A binder to the HU family DNA-binding protein from Pseudomonadota faces a surface of mixed chemistry. Nonpolar side chains on helix and strand lie beside acidic and basic ones, so a partner must displace water from the former without leaving the latter buried and unpaired.

The target sequence is: MVSVAGNAQAHSGTPRSKDLNKSELIADVALKADLTKVEAGNVVEALIEAITESLVKKREVRLVGFGSFTTDVRQVRKGRDPRTGKEIQIKQATVVKFKPGKGLKDAVMGQDQDSQ

The starting minibinder, 64 residues long, is: SSEERYKIAFKILLRLLRRAKRRGDKEGFEFFASALNIAIIGFANESGDEKKVEEFIRMLRKYL

In silico complex, binder last:
């Protein structure tokens, strides 16, 4: 069963199952943590908000054993105004990055590439 | 409202941390400890009162 499911997830055009939405995540957390859905919802909502607020303030968020969230400021590119030939600077953008930790990477890789 | 939500989340995360400790779940313990740090930072940002944050941290240490 597991190997068949793994083959179905072999990524070569295999259709993905439905994505996990927030409500389903909360229900899964409640089940796994032996919490009510209300309790799990409070935890999930609080963590999402705290991570968001920290990233707005350019503060890194680290979840040990899972990964870290950070921001980066990218200067997009310099371009030229075709009418004047003057160099113009395209606006900077802040992007959010997630760096997976070893534990998460090993778990995902182990399902797909452990047999070599 | 957000401050109260952080307090509720904090109590639940402490319960999960203690459960992980009792079960010898080292990975769970480290995860919930980092999650608690995130919640403390969120509470501090919402509260803006360092004394409240210190009292909150002192309460946390009582459960460790």
């Amino acid at each position: 069963m597991v190997s068949v499911a793994g083959n179905a997830q072999a990524h070569s055009g295999t259709p993905r199952s439905k994505d996990l939405n927030k409500s389903e995540l909360i229900a899964d957390v409640a089940l796994k943590a032996d919490l009510t859905k209300v309790e799990a919802g409070n935890v999930v909502e609080a963590l999402i908000e705290a991570i968001t607020e920290s990233l707005v303030k350019k503060r890194e968020v680290r979840l040990v054993g899972f990964g870290s969230f950070t921001t980066d400021v990218r200067q997009v590119r310099k371009g030229r105004d075709p009418r004047t030939g003057k160099e113009i600077q395209i606006k900077q953008a802040t992007v959010v990055k997630f760096k997976p930790g070893k534990g998460l990477k090993d778990a995902v890789m182990g399902q797909d590439q452990d047999s070599q | 409202s957000s401050e109260e939500r952080y307090k509720i989340a904090f109590k639940i995360l402490l319960r999960l941390l203690r459960r992980a400790k009792r079960r010898g779940d080292k990975e769970g313990f480290e995860f919930f400890a980092s999650a608690l740090n995130i919640a403390i930072i969120g509470f501090a940002n919402e509260s803006g009162d360092e004394k409240k944050v210190e009292e909150f941290i002192r309460m946390l240490r009582k459960y460790l």

All structures and binding effects described here are computational predictions, not measurements. Mutations are always in the binder, and each variant is compared with the baseline, the best design so far. The first baseline is the starting design, which has no reliably modelled position on the target.

## Variant 1: positions 2, 38 and 45

This variant changes serine 2 to arginine, isoleucine 38 to leucine and asparagine 45 to aspartate. The predicted verdict is an improved binder. Arg2 forms a salt bridge with target Glu49, and Asp45 pairs with target Lys57 and Arg59. Leu38, on the second helix, rests against the target's nonpolar Leu47, Ala50, Ile51 and Val61. All three suit their surroundings, though this comparison cannot divide the credit. They are carried forward as the new baseline.

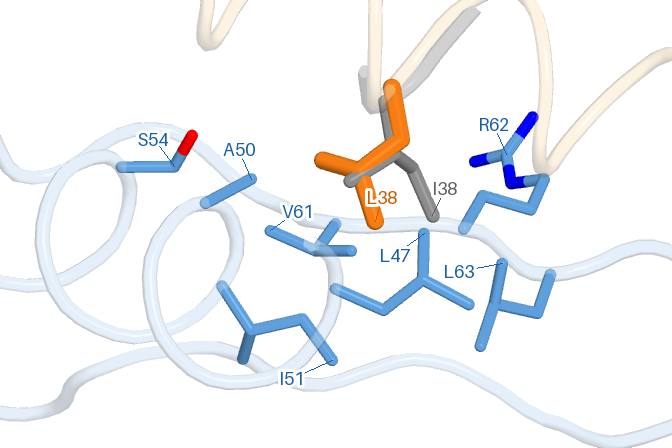
Isoleucine 38 (gray, old) to leucine (orange, new), with target residues including Leu47, Ile51 and Val61 in blue. These views use one predicted model apiece and draw its polar contacts as dashes; the text goes by what most predictions agree on, which may be fewer bonds.

## Variant 2: positions 5, 9 and 53

Relative to the baseline, changing arginine 5 to methionine, alanine 9 to valine and valine 53 to threonine is predicted to strongly disfavor complex formation. In the baseline, Arg5 lies along target Asn42, Glu45 and Ala46, Ala9 meets target Val43, and Val53 makes no lasting contact. The variant cannot be placed reliably. Lost positive charge near an acidic surface, or crowding at position 9, could contribute.

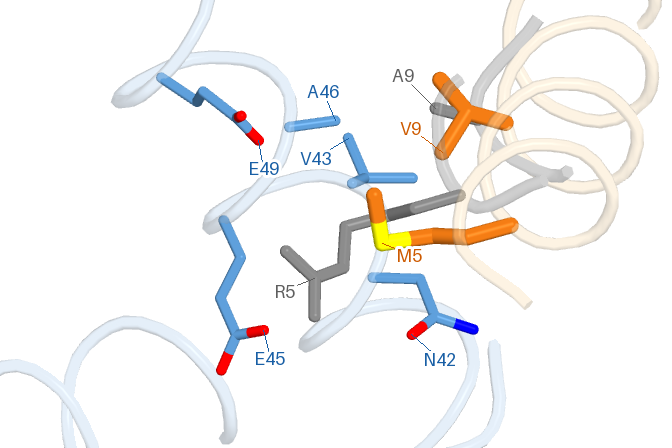
Arginine 5 to methionine and alanine 9 to valine, beside target Asn42, Val43 and Glu45.

## Variant 3: position 38

The leucine 38 to isoleucine variant, set against the baseline, is a weaker binder in the model. Ile38 keeps target Leu47, Ala50 and Val61 but exchanges Ile51 for Leu63. Because the two side chains are isomers, shape is the likely cause: leucine branches farther from the backbone and seems to fit this patch better.

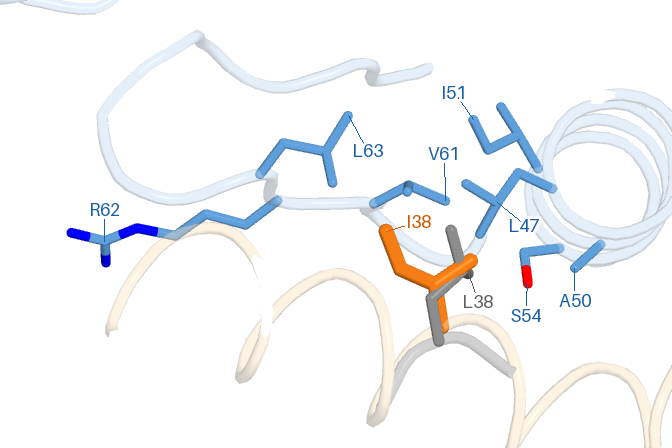
Leucine 38 to isoleucine, among target Leu47, Ile51, Val61 and Leu63.

## Variant 4: position 45

For aspartate 45 to tryptophan, the computed verdict is a severely impaired binder. A bulky, neutral indole cannot replace the carboxylate's salt bridges to target Lys57 and Arg59, which may explain why no dependable complex emerges.

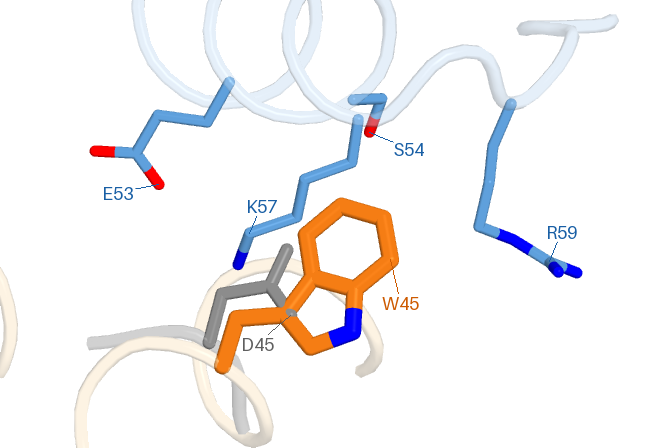
Aspartate 45 to tryptophan, near target Lys57 and Arg59.

## Variant 5: positions 2, 5 and 6

Changing arginine 2 to glutamate, arginine 5 to glutamate and tyrosine 6 to aspartate is expected to make complex formation far less favorable than for the baseline. The arginines ordinarily meet target Glu49 and Glu45, while Tyr6 covers target Ala46 and Ala50 and hydrogen-bonds to the latter's backbone. The variant's placement is uncertain, but three new carboxylates facing an acidic helix suggest repulsion.

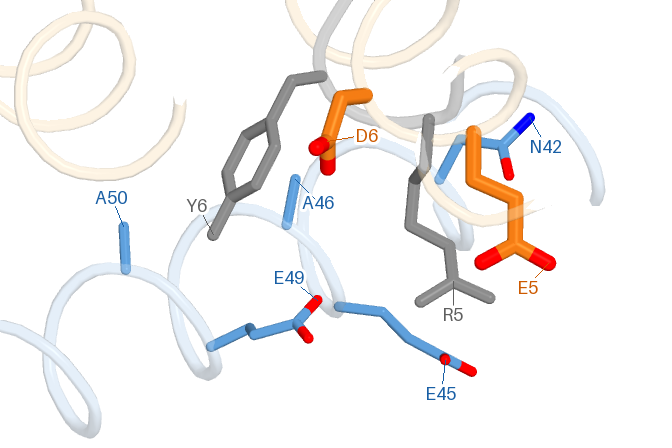
Arginine 5 to glutamate and tyrosine 6 to aspartate, overlaid on the baseline pose near target Glu45, Glu49 and Ala50.

## Variant 6: positions 5, 8 and 30

The variant with arginine 5 to lysine, isoleucine 8 to asparagine and glutamate 30 to isoleucine is predicted to bind much more weakly than the baseline. In the baseline, Ile8 touches target Asn42 and Glu30 touches target Val64; the variant has no well-defined bound arrangement. Lysine preserves the charge at position 5, so that charge alone does not secure the interface, but no single mutation can be blamed.

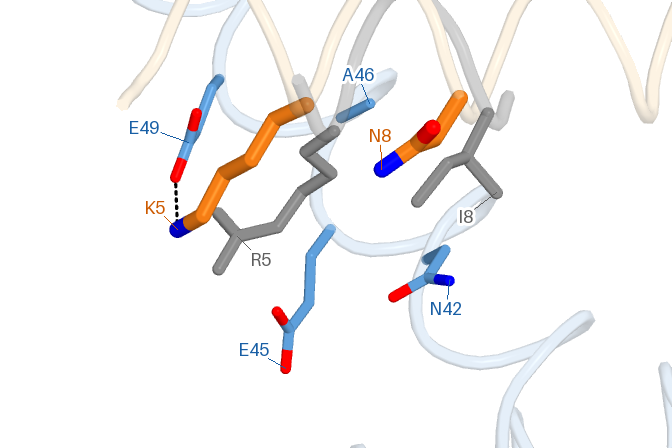
Arginine 5 to lysine and isoleucine 8 to asparagine, beside target Asn42 and Glu45.

## Variant 7: position 38

Here the mutation is leucine 38 to methionine, and the predicted verdict is a greatly impaired binder. Leucine's fit against target Leu47, Ala50, Ile51 and Val61 gives way to an uncertain placement. Methionine is also nonpolar, but longer and more flexible. As with isoleucine, hydrophobicity without the matching shape appears insufficient.

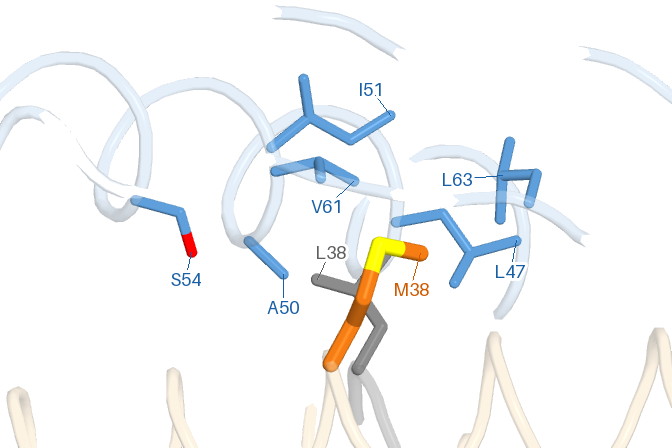
Leucine 38 to methionine, among target Leu47, Ala50, Ile51 and Val61.

## Variant 8: position 31

Relative to the baseline, phenylalanine 31 to valine strongly disfavors the modelled complex. The ring lies against Leu63 and Phe66 on the target's strands. Valine is probably too short to cover them, and the variant finds no convincing position.

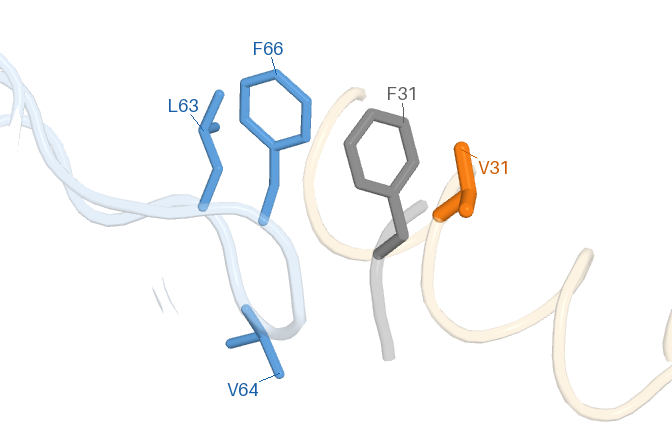
Phenylalanine 31 to valine, facing target Leu63, Val64 and Phe66.

## Variant 9: position 15

The arginine 15 to isoleucine variant, set against the baseline, is computed to be a roughly equivalent binder. The salt bridge to target Glu39 disappears, and Ile15 makes no persistent contact in its place. This ion pair seems to add little, as is common where water competes for the charges. The baseline keeps Arg15.

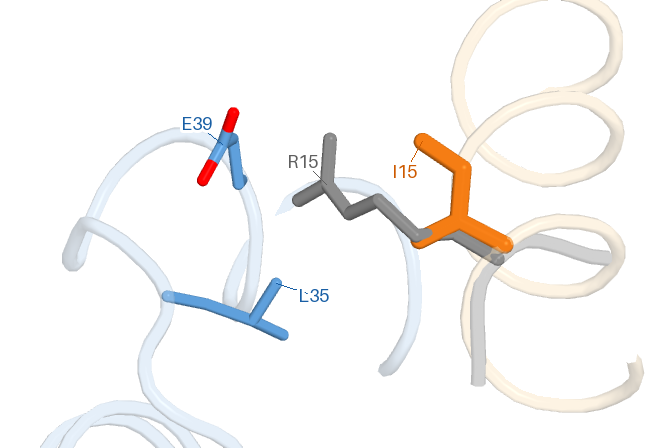
Arginine 15 to isoleucine, near target Leu35 and Glu39.

## Variant 10: position 16

For leucine 16 to phenylalanine, the prediction is a severely impaired binder. Leu16 only grazes target Ala33, yet the variant cannot be docked with confidence. So light a contact does not explain the loss, although the larger ring may lack room.

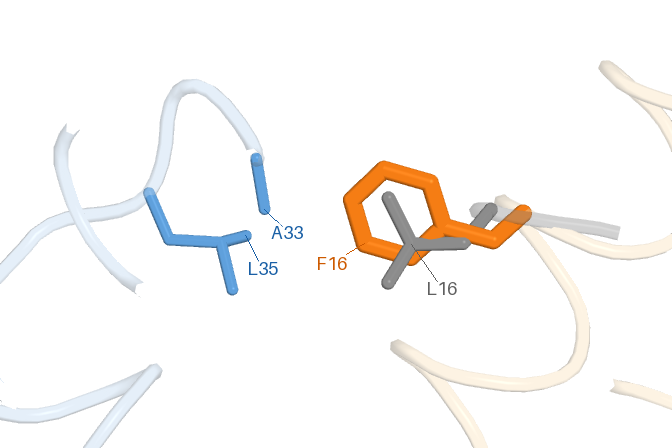
Leucine 16 to phenylalanine, beside target Ala33 and Leu35.

## Variant 11: position 9

Relative to the baseline, alanine 9 to valine alone is predicted to disfavor complex formation. Alanine's methyl group sits against target Val43, and with valine the binding arrangement becomes uncertain, suggesting that space is tight. The loss is smaller than in variant 2, so the other mutations there probably add harm.

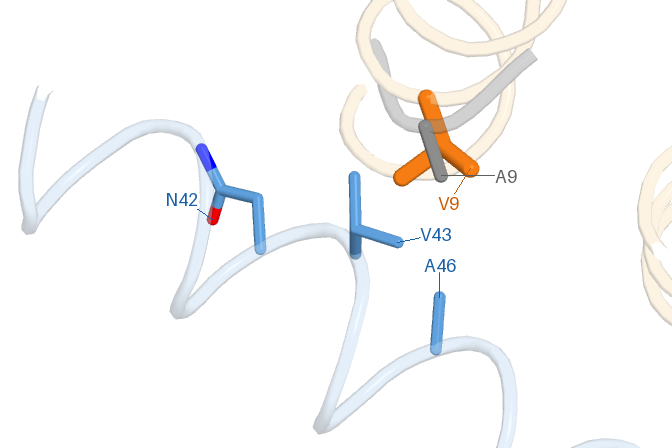
Alanine 9 to valine, facing target Asn42, Val43 and Ala46.

## Variant 12: positions 2, 38 and 41

The variant combining arginine 2 to serine, leucine 38 to isoleucine and isoleucine 41 to glutamate is modelled as a weaker binder than the baseline. Ser2 offers target Glu49 a hydrogen bond in place of a salt bridge, and Ile38 loses target Leu47 and Ile51 while gaining Leu63. Ile41 brushes target Ser54 and Arg59, whereas Glu41 brushes only Ser54. Ile38 alone gives a comparable setback, so the cost of the other two is unclear.

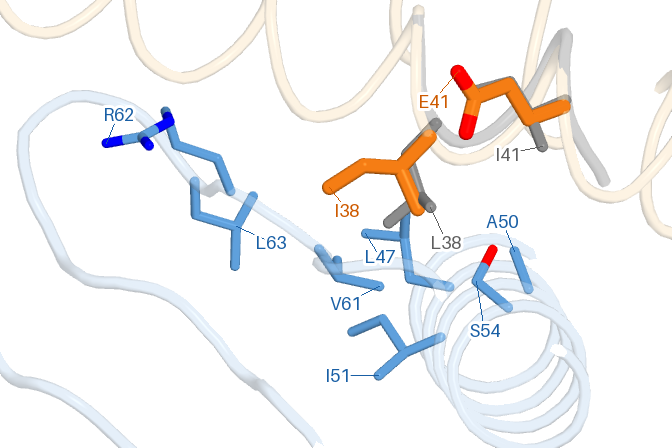
Leucine 38 to isoleucine and isoleucine 41 to glutamate, near target Ile51, Ser54 and Val61.

## Variant 13: position 56

For phenylalanine 56 to methionine, the predicted verdict is a greatly improved binder. Neither side chain, on the third helix, makes sustained contact with the target, so direct contacts do not explain the gain. Binder Glu46 is, however, no longer close to target Glu49. Altered packing within the binder may ease that repulsion. Met56 joins the baseline.

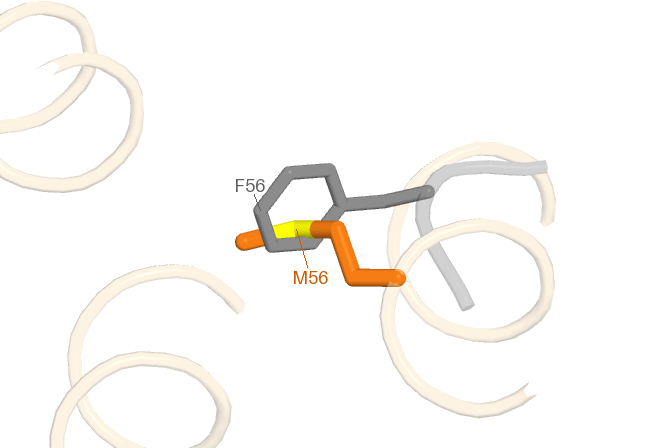
Phenylalanine 56 to methionine, with the old binder overlaid on the new pose and no target residue near enough to draw.

## Variant 14: position 34

Relative to the new baseline, serine 34 to valine is expected to strongly disfavor complex formation. Ser34 contacts target Leu63 and Val64 and hydrogen-bonds to the Val64 backbone. Valine, lacking a hydroxyl, keeps only Leu63. The binder also appears to shift: its Ala35 gains target Leu47, but Arg2 loses target Glu49, Glu30 loses target Val64, and Asp45 approaches the like-charged target Glu53. The small polar serine may hold the helix in register.

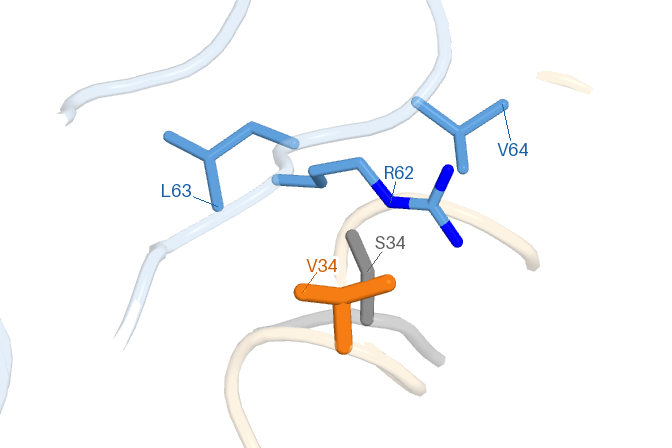
Serine 34 to valine, beside target Arg62, Leu63 and Val64.

## Variant 15: positions 2, 6 and 38

The variant with arginine 2 to serine, tyrosine 6 to lysine and leucine 38 to isoleucine is a far weaker predicted binder than the baseline. Arg2, which now bridges target Glu49 and Glu53, gives way to a serine hydrogen-bonded to Glu49. Lys6 pairs with target Glu53 but lacks tyrosine's contacts with Ala46 and Glu49 and its bond to the Ala50 backbone. Ile38 again misses target Ile51, and binder Glu46 nears target Glu53. The new ion pair apparently cannot repay these costs.

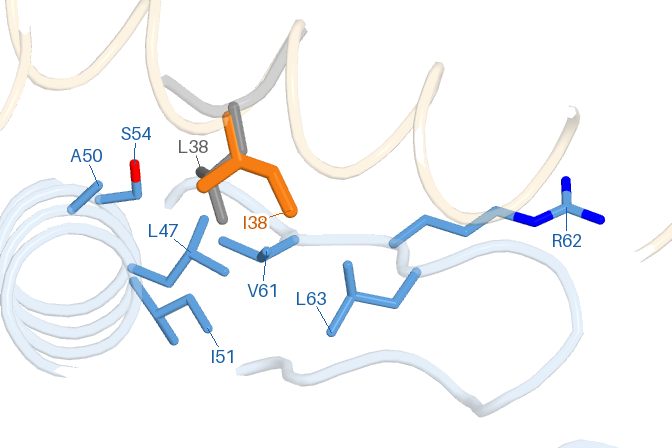
Leucine 38 to isoleucine, with target Leu47, Ala50, Ile51 and Leu63.

## Variant 16: positions 5, 9 and 37

This variant changes arginine 5 to glutamine, alanine 9 to valine and asparagine 37 to arginine. The computed verdict is a greatly impaired binder. Gln5 loses target Glu45 and Ala46 and only skims Asn42. Val9 touches target Asn42 and Ala46 as well as Val43, but binder Ile8 and Leu13 lose their contacts there, as though valine props the helices apart. Position 37 has no stable target contact in either form.

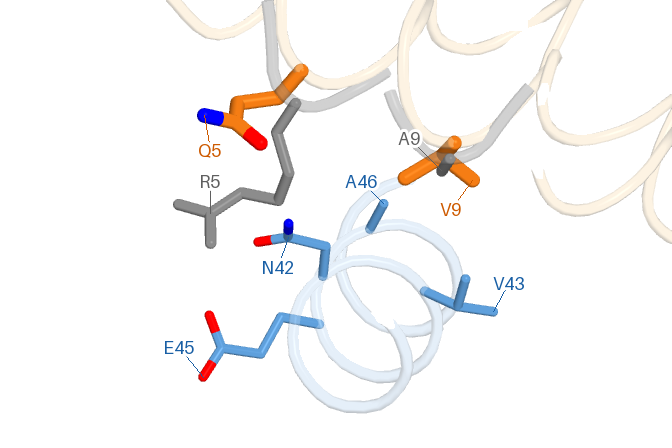
Alanine 9 to valine and arginine 5 to glutamine, beside target Asn42, Val43, Glu45 and Ala46.

## What the target asks of a binder

The best design is variant 13, which carries Arg2, Leu38, Asp45 and Met56. Its interface is confidently modelled, and it is predicted to bind far better than the start.

Its sequence is: SREERYKIAFKILLRLLRRAKRRGDKEGFEFFASALNLAIIGFADESGDEKKVEEMIRMLRKYL

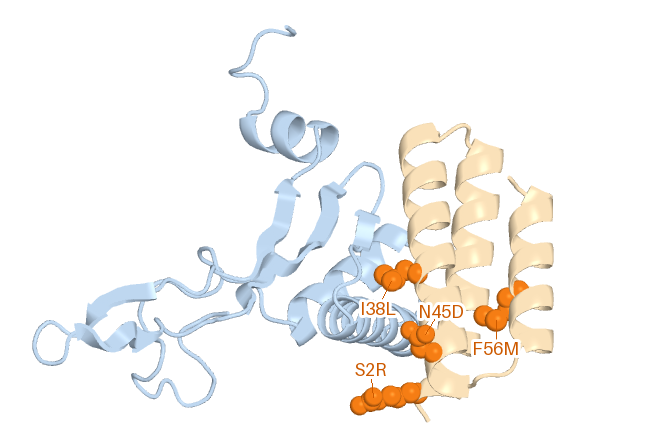
The final complex, with the target pale blue, the binder pale orange and side chains that differ from the start as orange spheres.

On the binder's second helix, the predictions favor leucine at 38 over isoleucine or methionine, an aromatic ring at 31 against target Leu63 and Phe66, and a small hydrogen-bonding serine at 34. They also favor a carboxylate at 45, facing target Lys57 and Arg59.

On the first helix, they favor a small alanine at 9 and leucine over phenylalanine at 16, while the charge at 15 appears dispensable. Arginines at 2 and 5 and tyrosine at 6 suit the target's acidic helix, although that evidence comes only from combined mutations. Away from the interface, methionine is preferred to phenylalanine at 56. The predictions argue against adding bulk at close contacts, shortening the side chain that covers the target's nonpolar strands, and placing acidic groups near its glutamates.